The starting design is a 64-residue helical minibinder that lays its second helix across strands of the endoribonuclease YbeY from an Anaerolineae bacterium. All structures and binding outcomes here are computed predictions, not experimental measurements.

Target: MPLEIDVQIDEVFEEQVALDGLRAAVEVTLLREGITSAGVSVMVGSDDLLHQLNLDYRGIDAPTDVLSFSAQEDAEDAAAQFVIAPEALEFLGDVVISFPYAARQASAAGHSTAREMHLLAIHGTLHLLGYDHATAEEEAVMWAKQDEILASLPAEE

Starting binder: NKKEKRKKEREKEAKKLIKEMESGKLSDSERRHAYTLALWLLIVNGEADYDELKKYLDDYKPKH

Predicted starting complex, target first:
């Protein structure tokens, strides 16, 4: 199968998260970036999970909304990205999202939790593809792509 | 009950993925993908813990 997007949801959140919508958000992101053969794993978990990961891997002792763990070692980003063969892009990595954090962010922003979850899945997938927001220029590119992708998603419940 | 049925389904899928990983028929990338999926299924079931997740993720570079 050309795109294999697997979503796992902590059982306490299963009835609050539309799995198909998250899969679509990742799929559309990959397709719009020209990726037609890849695997991505999405895990929807708790604030405790994201807190532990954030502390252990970023040194930040706080929960966070999303973390991406890239399976692609890309020390020479530009060259590696331009030499990507279809079969070489088989597994991109993991996107880990906190449902409770996303729910709070959605409430504060005045939009649905589903929309926030889609945004976080798009954000995390763009990170797996090498996008970042460490500079103002990188941020502008990444935010623009997020907005375009989010707007293009089917109206899904 | 529905939760227990879903838990058994996740356990069966994880065991199937582990057998596929051990078969020698998967590419390195396919094995890594299967391992990740199996690990997440077991974590959701409470049958694998954070230490096993950490061993897997130590090879990865986190982004926010």
């Amino acid at each position: 199968m050309p795109l294999e997007i697997d979503v796992q949801i902590d059982e306490v959140f299963e009835e609050q998260v539309a799995l198909d919508g998250l899969r679509a958000a990742v799929e559309v992101t990959l397709l719009r970036e020209g990726i037609t053969s890849a695997g991505v794993s999405v895990m929807v978990g708790s604030d405790d999970l994201l807190h532990q990961l954030n502390l252990d891997y970023r040194g930040i002792d706080a929960p966070t909304d999303v973390l991406s763990f890239s399976a692609q070692e890309d020390a020479e980003d530009a060259a590696a990205q331009f030499v990507i063969a279809p079969e070489a892009l088989e597994f991109l990595g993991d996107v880990v999202i906190s449902f409770p954090y996303a729910a709070r962010q959605a409430s504060a922003a005045g939009h649905s939790t589903a929309r926030e979850m889609h945004l976080l899945a798009i954000h995390g997938t763009l990170h797996l593809l090498g996008y970042d927001h460490a500079t103002a220029e990188e941020e502008a590119v990444m935010w623009a792509k997020q907005d375009e992708i989010l707007a293009s998603l089917p109206a899904e419940e | 009950n529905k939760k227990e049925k879903r838990k058994k389904e996740r356990e069966k899928e994880a065991k199937k993925l582990i057998k596929e990983m051990e078969s020698g028929k998967l590419s390195d990338s396919e094995r890594r993908h299967a391992y990740t999926l199996a690990l997440w299924l077991l974590i959701v079931n409470g049958e694998a813990d954070y230490d096993e997740l950490k061993k897997y993720l130590d090879d990865y570079k986190p982004k926010h």

The binder's Trp40 rests on target Gln8, Met43 and Val96. Arginines in its first helix pair with target glutamates, and its tail runs past target Tyr57 and Phe69. Below, residues belong to the binder unless marked as the target's.

## Round 1

Problem: His33 touches target Glu4, Asp6, Gly39 and Phe91; Lys54 touches target Asp56 and Tyr57. Does His33→Asp/Lys54→Ile strengthen the predicted hold?

Solution: No, it weakens, and no reliable pose emerges. Aspartate may be repelled by the nearby acids, though neither substitution is tested alone.

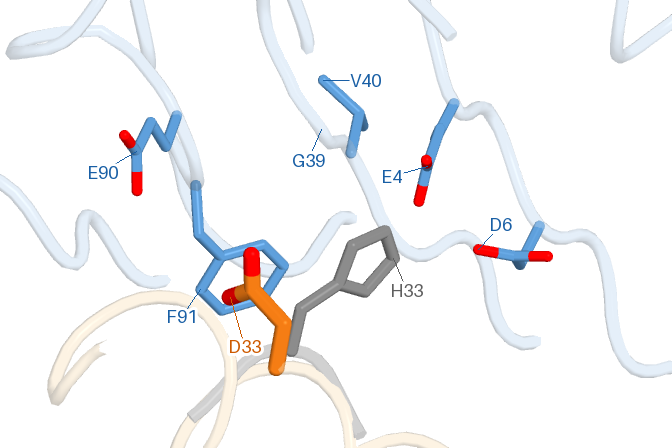
His33→Asp overlaid on the parent pose, old side chain gray and new orange, with target Glu4, Asp6 and Phe91 in blue. In every panel, a dashed line is a polar contact in that particular model; some don't hold up in repeat predictions, and the text doesn't count them.

## Round 2

Problem: The terminal His64 hydrogen-bonds to target Thr64 and Asp65 and, through its backbone, to a histidine cluster. Is His64→Asn a predicted improvement over the parent sequence?

Solution: No, it is on par. Asparagine makes no lasting contact, suggesting that those bonds add little.

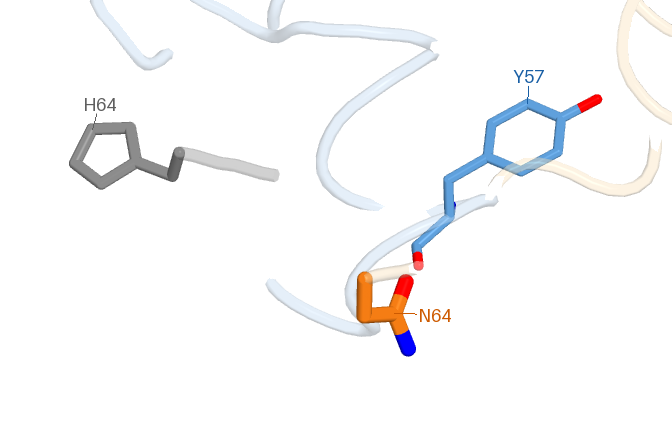
His64→Asn, with the parent overlaid on the new pose, near target Tyr57.

## Round 3

Problem: Arg10 forms salt bridges with target Glu11 and Glu14, while Leu37 lies against target Asp6 and Gln8. Is Arg10→Gln/Leu37→Ser predicted to strengthen or weaken binding?

Solution: To weaken it. The binder's placement becomes uncertain, perhaps through lost charge pairing, lost packing or both.

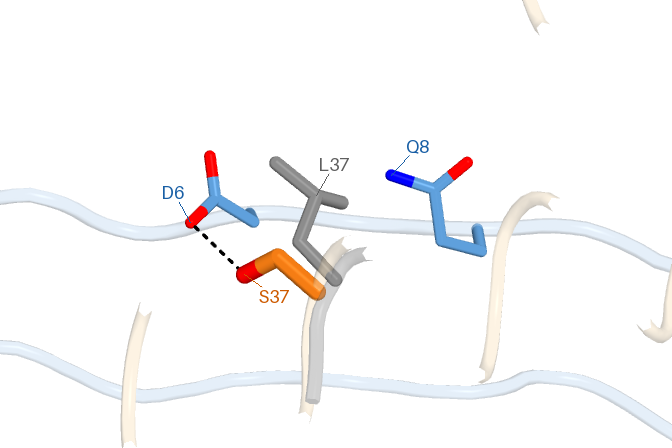
Leu37→Ser beside target Asp6 and Gln8.

## Round 4

Problem: In the tail, Tyr60 leans on target Phe69, Ser70 and Ala71. Could Tyr60→Gln boost affinity?

Solution: No, predicted binding stays level. Glutamine still meets target Phe69 and Ser70 and hydrogen-bonds to the target's Ala71 backbone, which may compensate for the ring.

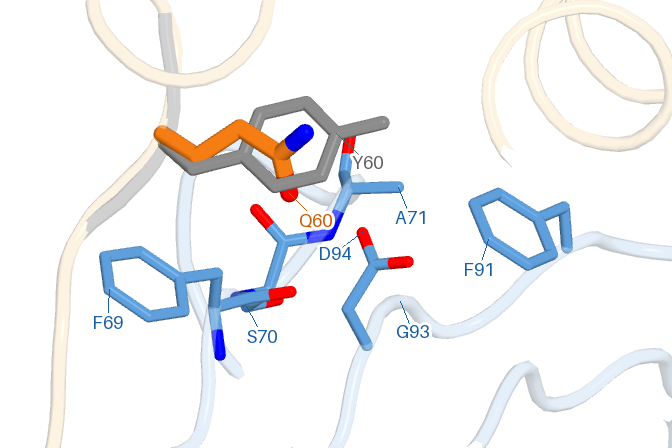
Tyr60→Gln beside target Phe69, Ser70 and Ala71.

## Round 5

Problem: Ile43, in the second helix, has no consistent contact with the target. Does Ile43→Val strengthen the binder's hold?

Solution: Yes, predicted binding improves greatly, and this becomes the parent sequence. Valine meets target Leu49 and the pose shifts: Ser29 reaches target Ala71, Arg32 reaches target Tyr57, and His33 leaves target Glu4. Being one carbon smaller may let the side chain settle against the leucine and reseat the helix.

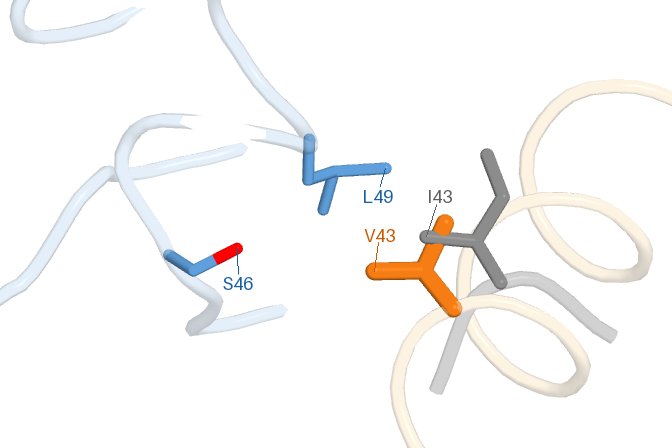
Ile43→Val, with the parent overlaid on the new pose, near target Ser46 and Leu49.

## Round 6

Problem: His33 now touches target Phe91 and hydrogen-bonds to target Asp94; the tail's Pro62 nestles against target Tyr57, Arg58 and Phe69. Is His33→Trp/Pro62→Ala an improvement?

Solution: No, it is a large predicted step backward, with no dependable pose. Tryptophan may crowd its site, and alanine may loosen the tail.

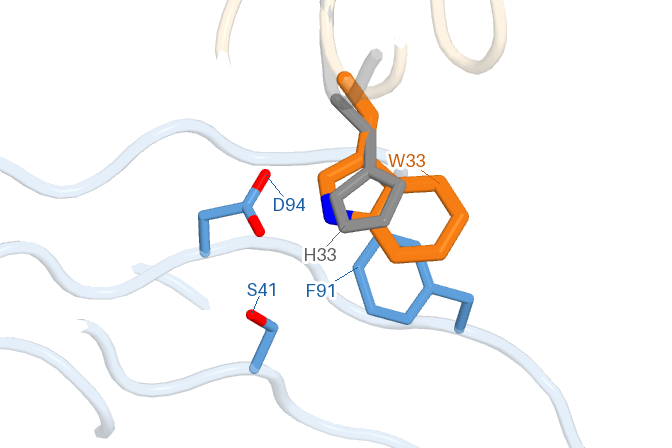
His33→Trp overlaid on the parent pose, near target Ser41, Phe91 and Asp94.

## Round 7

Problem: Asp28, early in the second helix, grazes target Asp74. Is Asp28→Glu predicted to strengthen or weaken binding?

Solution: To weaken it sharply, leaving the pose unresolved. A longer side chain might bring like charges closer, but so faint a contact explains little.

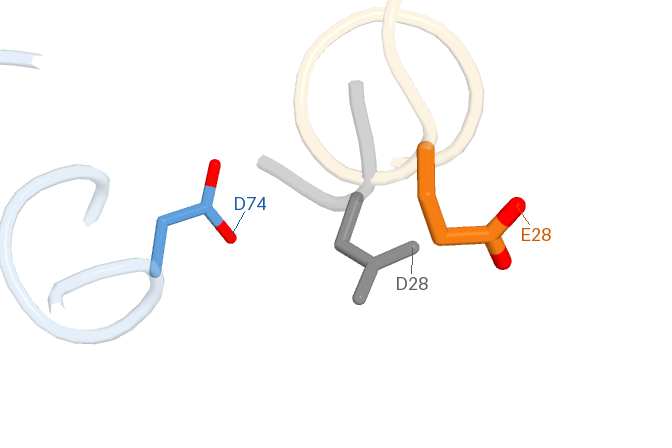
Asp28→Glu overlaid on the parent pose, near target Asp74.

## Round 8

Problem: Ser29 hydrogen-bonds to target Asp74. Arg32 forms a salt bridge with that acid and touches target Tyr57, Phe69 and Ser70. Could Ser29→Asp/Arg32→Asn boost affinity?

Solution: No, predicted affinity falls steeply, and no clear pose remains. Removing a positive charge while adding a negative one probably suits this acidic spot poorly.

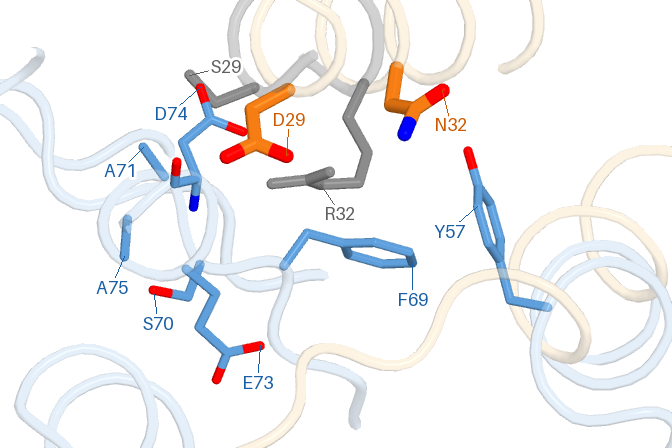
Ser29→Asp/Arg32→Asn overlaid on the parent pose, near target Tyr57, Phe69 and Asp74.

## Round 9

Problem: Arg6 pairs with target Glu11 and Glu14; Tyr35 hydrogen-bonds to target Asp56 and leans on target Tyr57. Does Arg6→Ala/Tyr35→His strengthen the hold?

Solution: No, predicted binding stays roughly where it was. Alanine loses the salt bridges, which seem dispensable. Histidine packs against and hydrogen-bonds to target Tyr57, plausibly standing in for the old ring.

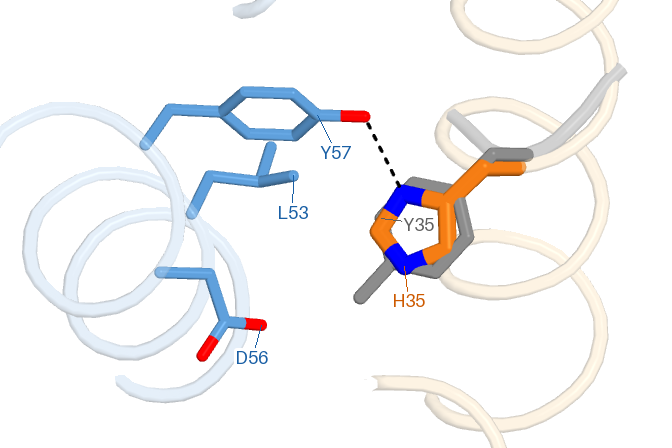
Tyr35→His beside target Leu53, Asp56 and Tyr57.

## Round 10

Problem: Ser29 contacts target Ala71 and Asp74, and Leu39, farther along the helix, meets target Leu49 and Leu53. Is Ser29→Gly/Leu39→Met an improvement?

Solution: No, it is a major predicted setback. The pose shifts, glycine only brushes target Leu89 and Phe91, and methionine finds no stable partner. Either a more flexible helix or lost leucine packing could be responsible.

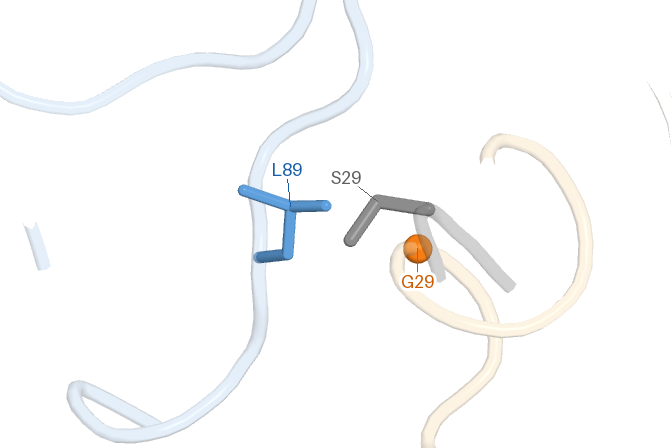
Ser29→Gly, with the parent overlaid on the new pose, near target Leu89.

## Round 11

Problem: Asp28 skims target Asp74, and the tail's Leu57 rests on target Asp56 and Tyr57. Is Asp28→Tyr/Leu57→Lys predicted to strengthen or weaken binding?

Solution: Neither; it stays about the same. Tyrosine makes no persistent contact. Lysine keeps leucine's partners, probably through its hydrocarbon stem, and hydrogen-bonds to the target's Asp56 backbone.

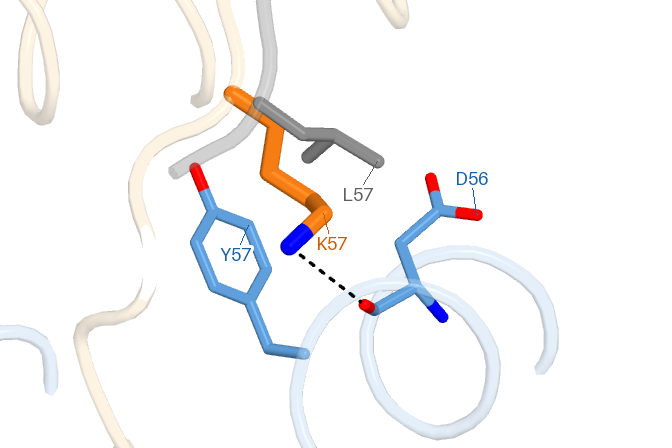
Leu57→Lys beside target Asp56 and Tyr57.

## Round 12

Problem: Leu37, midway along the second helix, sits against target Met43. Could Leu37→Ala boost affinity?

Solution: No, modelled binding drops greatly. Alanine touches target Asp6 instead, and the binder shifts, regaining some of its starting contacts. Leucine's bulk may hold the helix in the more favorable position.

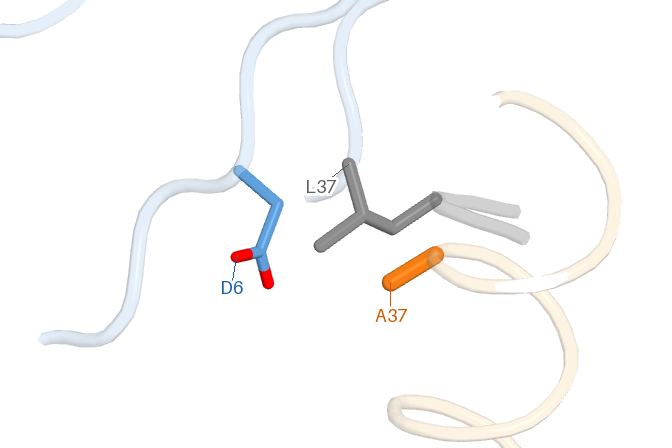
Leu37→Ala, with the parent overlaid on the new pose, near target Asp6.

## Round 13

Problem: From the second helix, Tyr35 engages target Asp56 and Tyr57. Does Tyr35→Asn strengthen the hold?

Solution: No, predicted binding gets much weaker. Asparagine hydrogen-bonds to target Tyr57 without packing against it. Histidine does both and is tolerated in round 9, so a ring appears to matter.

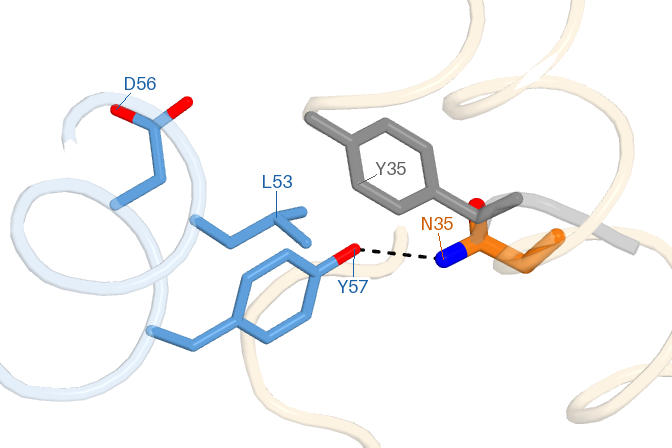
Tyr35→Asn beside target Leu53, Asp56 and Tyr57.

## Round 14

Problem: Lys3, in the first helix, just reaches target Glu11. Is Lys3→Tyr an improvement over the parent sequence?

Solution: No, it is predicted to be far worse. Tyrosine packs against target Glu11, but Arg32, Leu37 and Trp40 lose contacts. Removing a positive charge near the acid may contribute, though the distant losses lack a clear explanation.

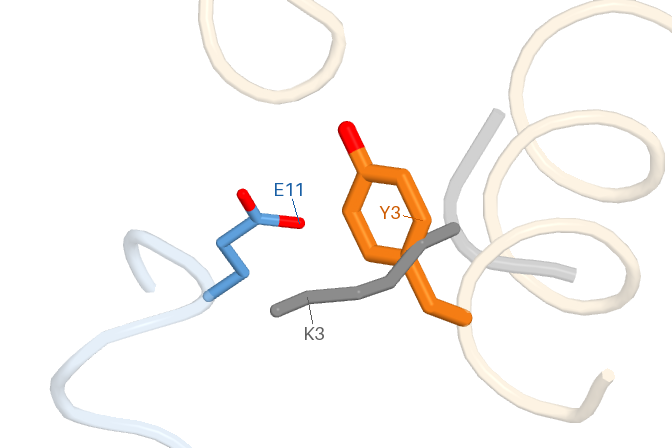
Lys3→Tyr beside target Glu11.

## Round 15

Problem: Ser29 touches target Ala71 and Asp74; Tyr60 contacts target Tyr57, Phe69, Ser70 and Glu73. Is Ser29→Lys/Tyr60→Met predicted to strengthen or weaken binding?

Solution: To weaken it greatly. Lysine retains only target Ala71, and methionine merely grazes target Tyr57. Lost tail contacts are a plausible cause, but lysine may share the blame.

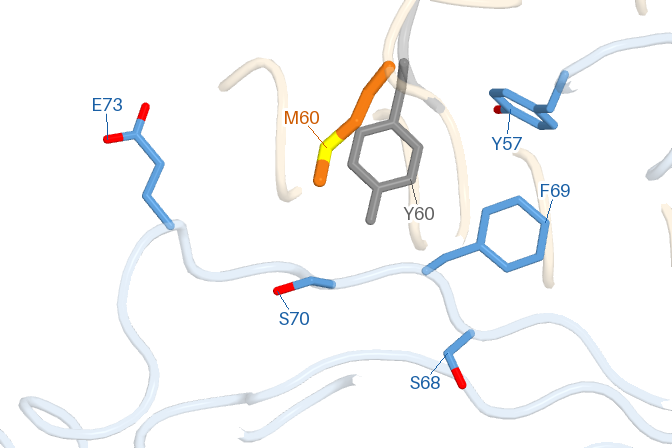
Tyr60→Met near target Tyr57, Phe69, Ser70 and Glu73.

## Round 16

Problem: Ser29 hydrogen-bonds to target Asp74. Trp40 covers target Gln8, Ile9, Asp10, Met43 and Leu49 and bonds to the target's Val44 backbone. Could Ser29→Ala/Trp40→Tyr boost affinity?

Solution: Yes, predicted binding improves, and both substitutions join Val43 in the parent sequence. Tyrosine keeps much of the packing and hydrogen-bonds to the backbone of target Ile9 and Asp10. Alanine stays on target Ala71 without serine's bonds. The gain could come from tyrosine's hydroxyl, alanine's preference for helices or both.

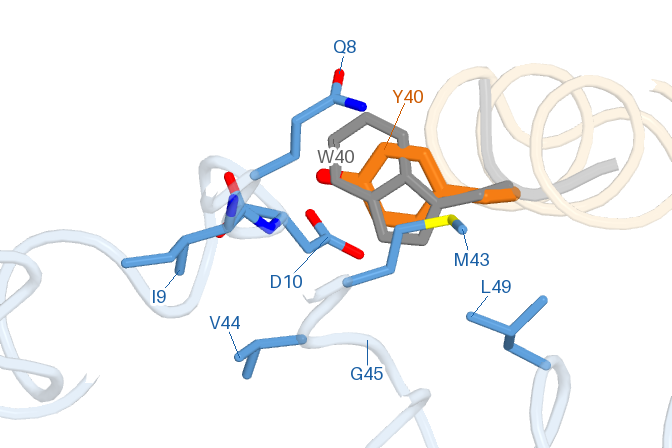
Trp40→Tyr among target Gln8, Ile9, Asp10, Met43 and Leu49.

## Round 17

Problem: Leu57 still lies on target Asp56 and Tyr57. Does Leu57→Phe strengthen the hold?

Solution: No, computed binding gets weaker. Phenylalanine touches the same residues, so the contacts do not explain the decline.

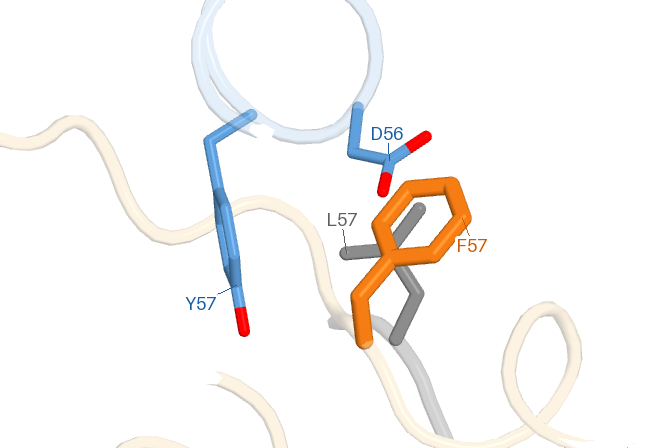
Leu57→Phe beside target Asp56 and Tyr57.

## Round 18

Problem: Tyr60 rests on target Phe69 and hydrogen-bonds to the target's Ser70 backbone. Is Tyr60→Ser an improvement?

Solution: No, it is a predicted step backward. Serine only brushes target Tyr57 and is probably too short to reach the partners that tyrosine and glutamine find.

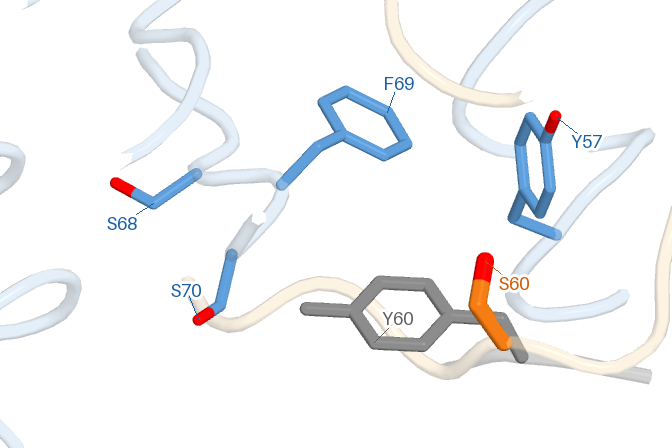
Tyr60→Ser near target Tyr57, Phe69 and Ser70.

## Round 19

Problem: Leu39 fits against target Leu49, Gln52 and Leu53, while Tyr60 holds target Phe69 and Ser70. Is Leu39→Phe/Tyr60→Leu predicted to strengthen or weaken binding?

Solution: To weaken it severely. Phe39 keeps the same partners, but Leu60 disengages, and Lys61 and Pro62 lose target Tyr57. This suggests a loosened tail, although phenylalanine's bulk may also cost something.

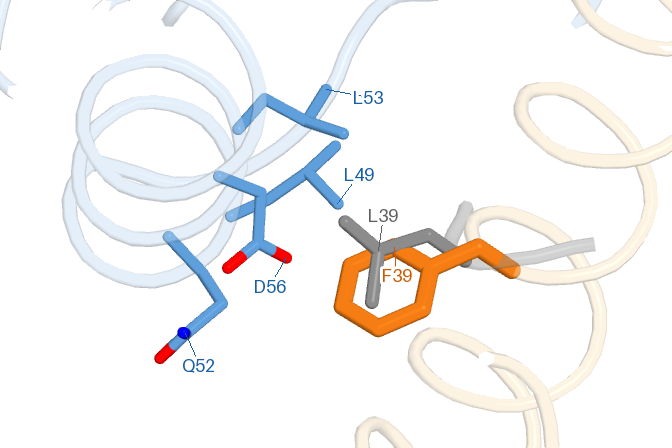
Leu39→Phe beside target Leu49, Gln52 and Leu53.

## What the target wants

The best design, predicted to bind far better than the start, carries Ser29→Ala/Trp40→Tyr/Ile43→Val.

Final binder: NKKEKRKKEREKEAKKLIKEMESGKLSDAERRHAYTLALYLLVVNGEADYDELKKYLDDYKPKH

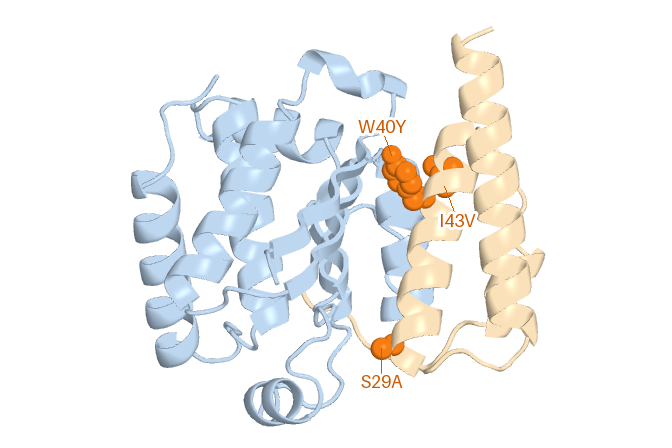
The final complex, target pale blue and binder pale orange, with the substituted side chains as orange spheres.

The predictions favor a second helix that presents compact hydrophobic side chains to target Met43, Leu49 and Leu53. Val43 gives the clearest gain, Leu37 appears to support the pose, and Leu39 covers the target's leucines. They also favor a ring at position 35 against target Tyr57, and Tyr40, bonded to the target backbone, together with Ala29. In the tail, position 60 seems to need a long side chain that both packs and hydrogen-bonds near target Phe69, whereas His64, tested only in the starting pose, looks replaceable.

The predictions disfavor Tyr3, Glu28, Asn35, Ala37, Phe57 and Ser60, each tested alone. Paired substitutions suggest, less firmly, keeping Arg32, His33 and Pro62 and avoiding new negative charges beside the target's acidic residues.